# Designing a nanobody against an IDEAL domain-containing protein

Our target is an IDEAL domain-containing protein from Bacillaceae.

Target sequence: MKNDFIVLAPFQYMIECTCPRPEHTFILDLHKGDIITVTEEKKYVDSLGWLLLVMVNDYSFFMFIDEIEEFIANKKITSLMDMELRMNYLEYKVNESLDGLNKEQFELFAKELNTLKSLQNELALT

Starting nanobody, numbered sequentially along the chain: QVQLVESGGGLVQAGGSLRLSCAASGSSLSLYTVGWYRQAPGKQRELVAAIGLLGGILYADSVKGRFTLSRDNAKNTVYLQMNSLKPEDTAVYYCNVKTGRDYWGQGTQVTVSS

All the structures and binding outcomes here are computational predictions, and none has been measured.

## G52->N and L54->F

We begin with G52->N and L54->F, both in the binder's CDR2, and this variant is inferior by the score. In the starting design, G52 only grazes the target's M14 and E16, while L54 rests against E16 and hydrogen-bonds to it through the backbone. The variant cannot be placed reliably on the target, so we have no new contacts to read, and this result alone cannot separate the mutations. The starting design remains our baseline.

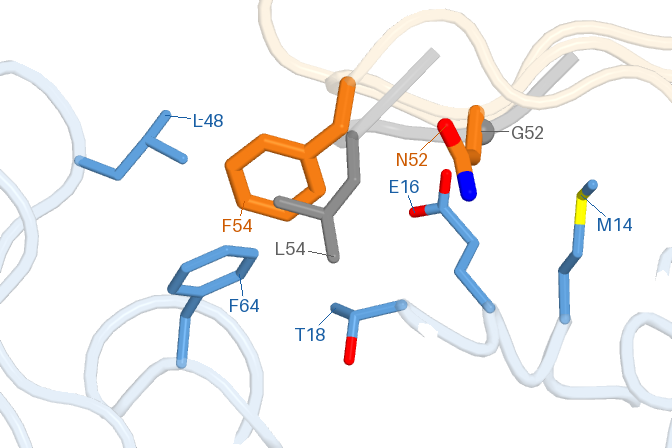
G52->N and L54->F overlaid on the starting pose near target M14, E16 and F64, with old side chains in gray, new ones in orange and target residues in blue. Dashes in these pictures mark polar contacts in a single prediction; only those that persist from model to model count as bonds in the text.

## G56->M

With G56->M, also in CDR2, predicted affinity rises sharply. The glycine offers only a backbone hydrogen bond to the target's E16. Methionine keeps that bond and lays its side chain along E16, C17 and T18. The likely benefit is that a flexible, nonpolar chain covers target surface that glycine leaves bare. This becomes the baseline.

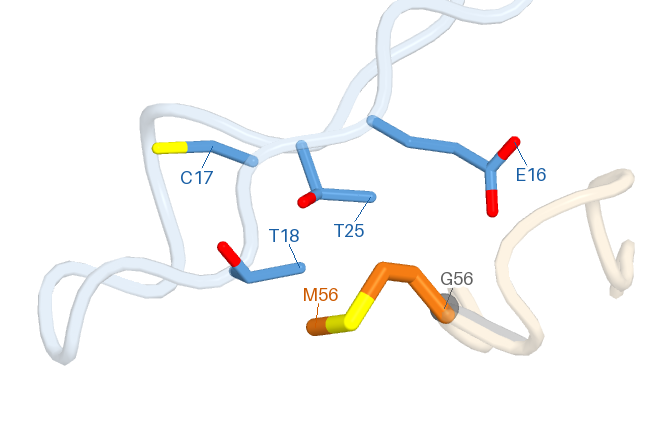
G56->M with target E16, C17, T18 and T25.

## T99->R

Over in CDR3, T99->R is computed to be favorable. Threonine hardly reaches the target's E70 and N74. Arginine forms a salt bridge with D66, hydrogen-bonds to the backbone of L48, and lies against F64, D66 and E67. A long, positive side chain plausibly suits this acidic helix.

Elsewhere, the binder's L53 picks up target L48 and its M56 picks up T25, while its L54 and R101 let go of F64 and N74, respectively. We carry R99 forward.

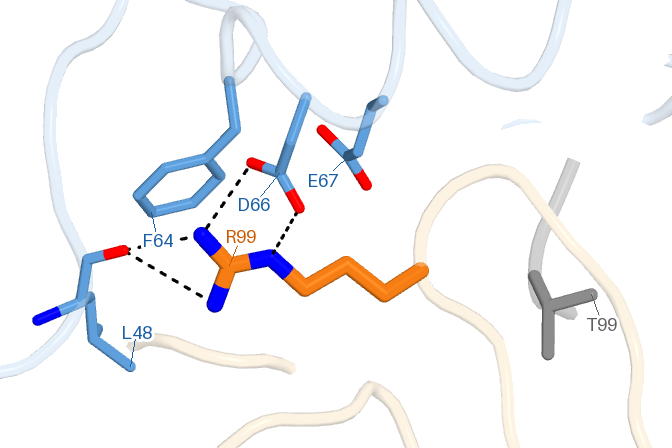
T99->R with target L48, F64, D66 and E67.

## G52->L and G100->R

Next we pair G52->L in CDR2 with G100->R in CDR3, and predicted affinity falls steeply. Both glycines sit at the target surface with only faint contact, G52 by M14 and E16, and G100 by E67, E70, F71 and N74. The variant has no dependable bound arrangement. Either large side chain might be crowding the interface, but we cannot say which. The baseline keeps both glycines.

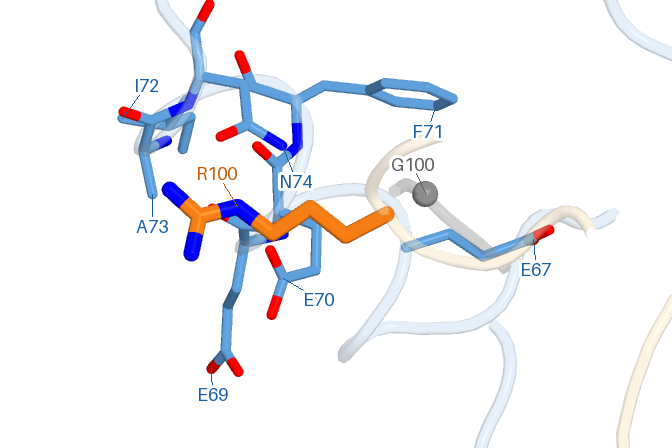
G100->R overlaid on the baseline pose, with target residues including E67, E70, F71 and N74.

## L53->R and L58->F

Combining the CDR2 mutations L53->R and L58->F leaves predicted affinity about level. Arginine keeps leucine's backbone bond to the target's E16 and its contact with F64, and trades contact with L48 for a salt bridge to D66. At 58, leucine spans target M14, T25, F26 and I27, whereas phenylalanine holds only I27.

The binder's Y37 and L54 gain contacts, but its R99 loses L48 and F64. Gains and losses may cancel, and we take neither mutation forward.

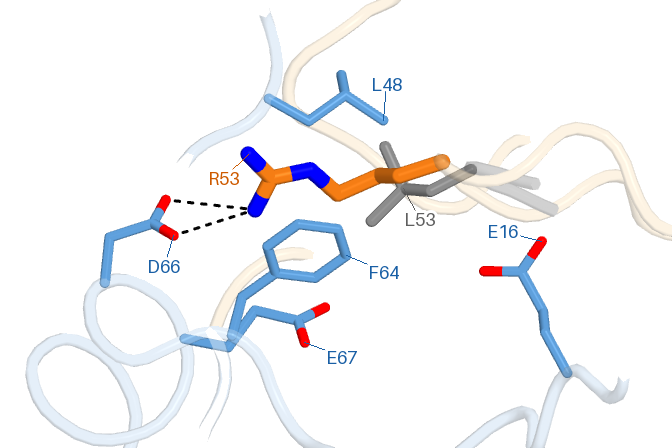
L53->R with target E16, L48, F64, D66 and E67.

## M56->V

M56->V in CDR2 is computed to be roughly neutral. Valine preserves the backbone bond to the target's E16 and still touches E16, T18 and T25, giving up only C17. So a shorter nonpolar side chain appears to provide most of what methionine does. M56 stays in the baseline.

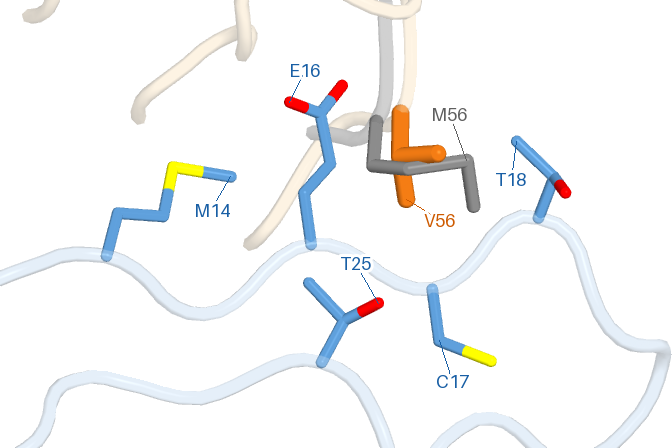
M56->V with target M14, E16, C17, T18 and T25.

## L58->T

By the score, L58->T is on a par with the baseline. Threonine retains leucine's contacts with target M14, T25 and F26, loses I27, and adds a hydrogen bond to the backbone of T25. The binder's Y37 also bonds to Q12, and its A50 meets M14. These additions may make up for the smaller nonpolar surface. We keep leucine.

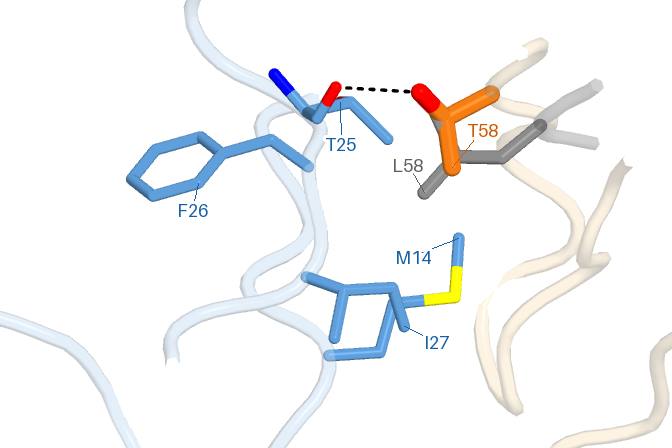
L58->T with target M14, T25, F26 and I27.

## G55->Y

Predicted affinity hardly moves with G55->Y in CDR2. Glycine and tyrosine make the same backbone hydrogen bond to the target's E16, and the ring finds no partner of its own. This position seems to contribute through its main chain, with room to spare for a side chain. The baseline is unchanged.

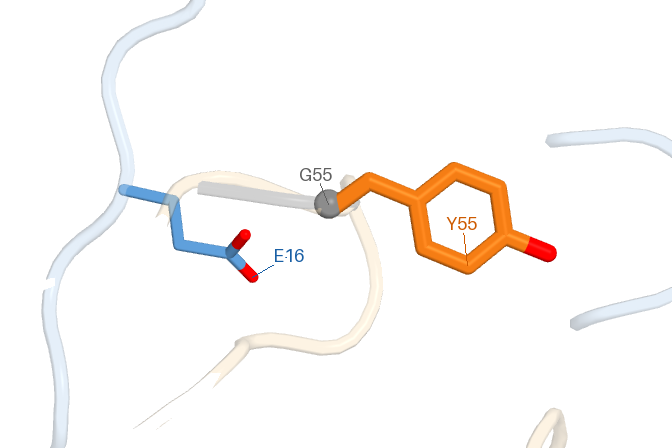
G55->Y with target E16.

## G100->V

In CDR3, G100->V is computed to be strongly unfavorable. Where glycine skims the target helix, valine presses against E67, E70 and F71, and the binder's R99 loses its contact with F64. Notice that added contact need not mean a better fit. The branched side chain may crowd the helix or restrict the loop's shape. We stay with glycine.

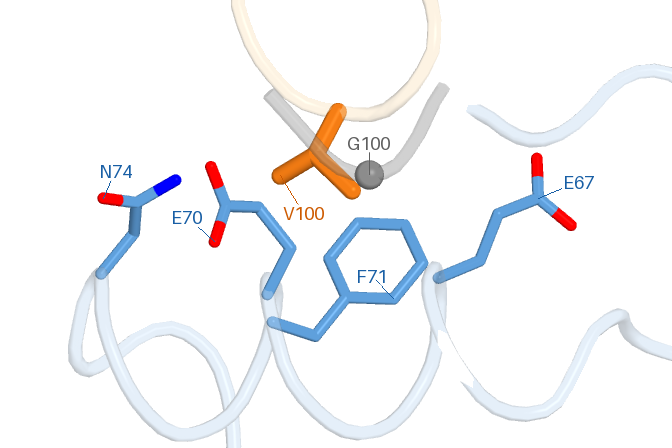
G100->V with target E67, E70, F71 and N74.

## G100->L

With G100->L, the variant is far inferior by the score. Leucine replaces glycine's light touch with contacts to the target's D66 and E70, and the binder's R99 again comes away from F64. Leucine branches farther from the backbone than valine does, so the trouble is probably broader than valine's particular shape. The baseline stands.

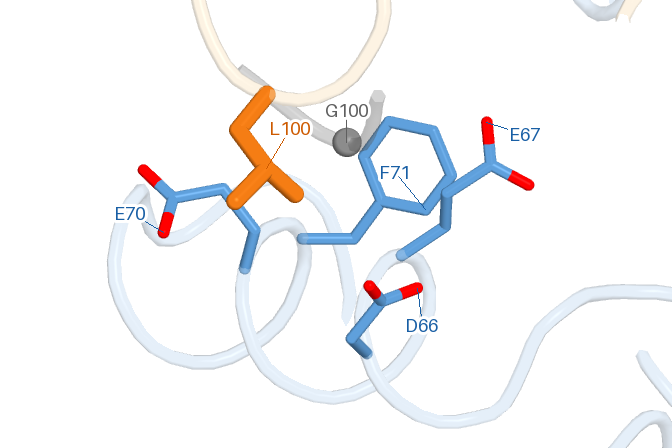
G100->L with target D66, E67, E70 and F71.

## G100->N

G100->N brings a large fall in predicted affinity. Asparagine settles against the target's E70 and F71, which glycine only brushes, and no other binder residue loses a contact. The contacts alone do not explain the drop. Since polar and nonpolar replacements both fare badly, I infer that the loop needs glycine's small size or backbone freedom, and G100 stays.

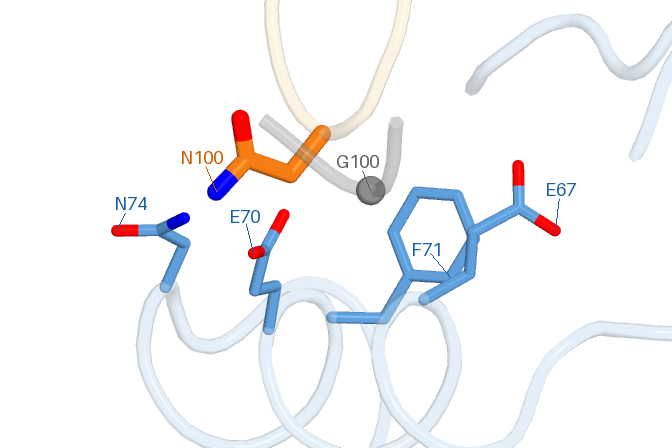
G100->N with target E67, E70, F71 and N74.

## L53->R and K98->M

Now L53->R in CDR2 comes with K98->M in CDR3, and the variant is superior by the score. R53 keeps leucine's backbone bond to the target's E16 and its contact with F64. It adds a salt bridge to D66, and a hydrogen bond to the backbone of L48 replaces leucine's simple contact there. K98 has no consistent partner in the baseline, whereas M98 lies against target I27.

The binder's R99 shifts as well, releasing L48 and F64 while gaining a salt bridge to E70 and a backbone hydrogen bond to N74. The arginines seem to share out the acidic helix, and methionine suits the nonpolar I27. Neither mutation is tried alone, so the credit belongs to the pair, and both enter the baseline.

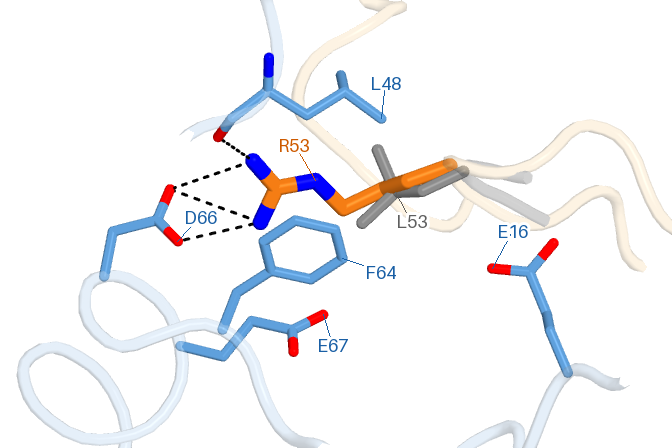
L53->R with target E16, L48, F64, D66 and E67.

## L58->W

L58->W makes little difference to predicted affinity. Tryptophan keeps leucine's contacts with target F26 and I27 but gives up M14 and T25, while the binder's M98 moves from I27 to Q12. The bigger ring apparently fits without offering any advantage. Leucine remains.

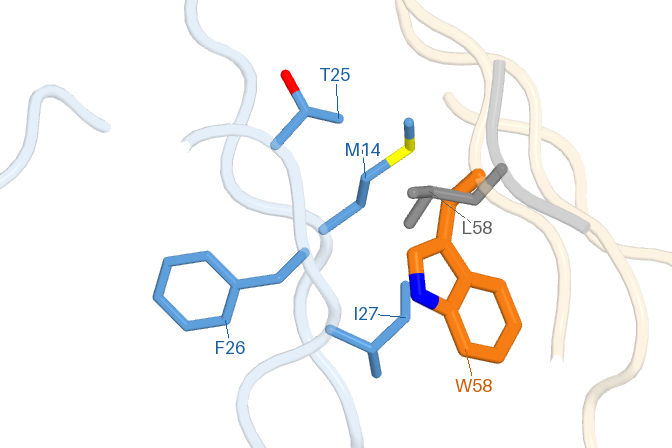
L58->W with target M14, T25, F26 and I27.

## G52->Q

On its own, G52->Q in CDR2 is computed to be highly unfavorable. Glutamine goes beyond glycine's faint contacts, resting on the target's M14 and hydrogen-bonding to E16. But look at its neighbors: the binder's R53 and L54 both lose their backbone bonds to E16, and L54 stops lying against it.

A side chain here probably pries the loop away from E16, which would also fit the variants carrying asparagine or leucine at 52. We keep G52.

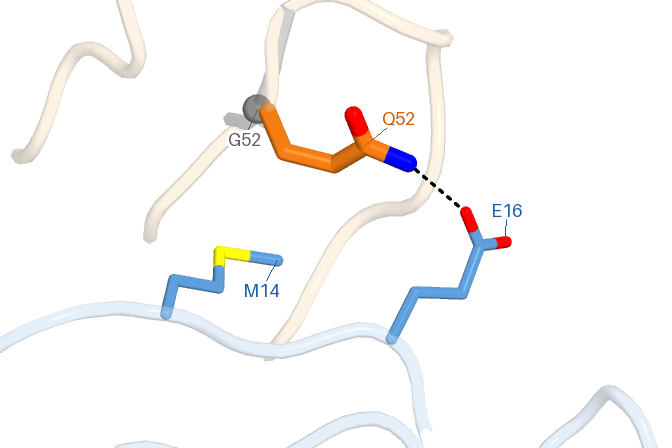
G52->Q with target M14 and E16.

## L54->F

Taken alone, L54->F leaves the design about equal to the baseline by the score. Phenylalanine keeps leucine's backbone bond and contact with the target's E16, and extends to the nonpolar V45, L48, L51 and F64. The contacts do not tell us why this brings no gain. The result does point to G52->N as the likelier problem in our first variant, although the baseline has changed since then. L54 stays.

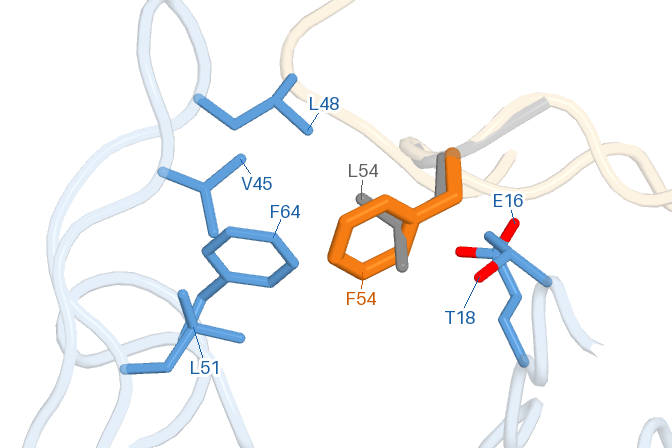
L54->F with target E16, T18, V45, L48, L51 and F64.

## L58->Q

With L58->Q, predicted affinity is essentially unchanged. Glutamine covers the same target residues as leucine, M14, T25, F26 and I27, and adds a hydrogen bond to the backbone of T25. The binder's M98 swaps I27 for Q12. The new bond may merely offset the cost of taking a polar group out of water. We retain leucine.

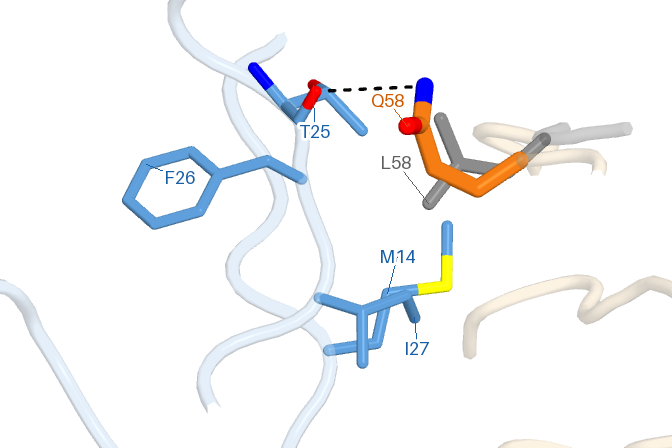
L58->Q with target M14, T25, F26 and I27.

## The resulting design and what the target asks for

The best design carries L53->R, G56->M, K98->M and T99->R. It is far superior to the start by the score, and its interface is modelled with confidence.

Final sequence: QVQLVESGGGLVQAGGSLRLSCAASGSSLSLYTVGWYRQAPGKQRELVAAIGRLGMILYADSVKGRFTLSRDNAKNTVYLQMNSLKPEDTAVYYCNVMRGRDYWGQGTQVTVSS

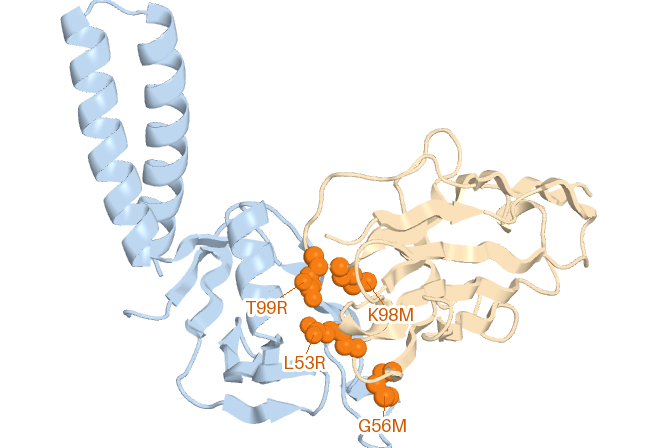
The final complex, with the target in pale blue, the binder in pale orange and the side chains that differ from the start as orange spheres.

So what does this target want? The predictions favor a CDR2 whose backbone, from 53 through 56, hydrogen-bonds to the target's E16. They favor a nonpolar side chain at binder position 56, methionine or valine, lying over target E16, T18 and T25.

They also favor positive charge facing the acidic helix. The binder's R99 pairs with D66 and E70, and its R53, which helps in combination with M98, also pairs with D66. Around them, the binder's R101 meets target E70 and its D102 meets K76. On the nonpolar side, the binder's M98 and framework L47 cover I27, while T33 in CDR1 covers M14.

Binder positions 54, 55 and 58 look tolerant, since the replacements tried there singly leave predicted affinity about the same. What the predictions warn against is replacing the binder's G52 or G100. Both look like chances to add contact, yet every variant that puts a side chain at either one is computed to be unfavorable.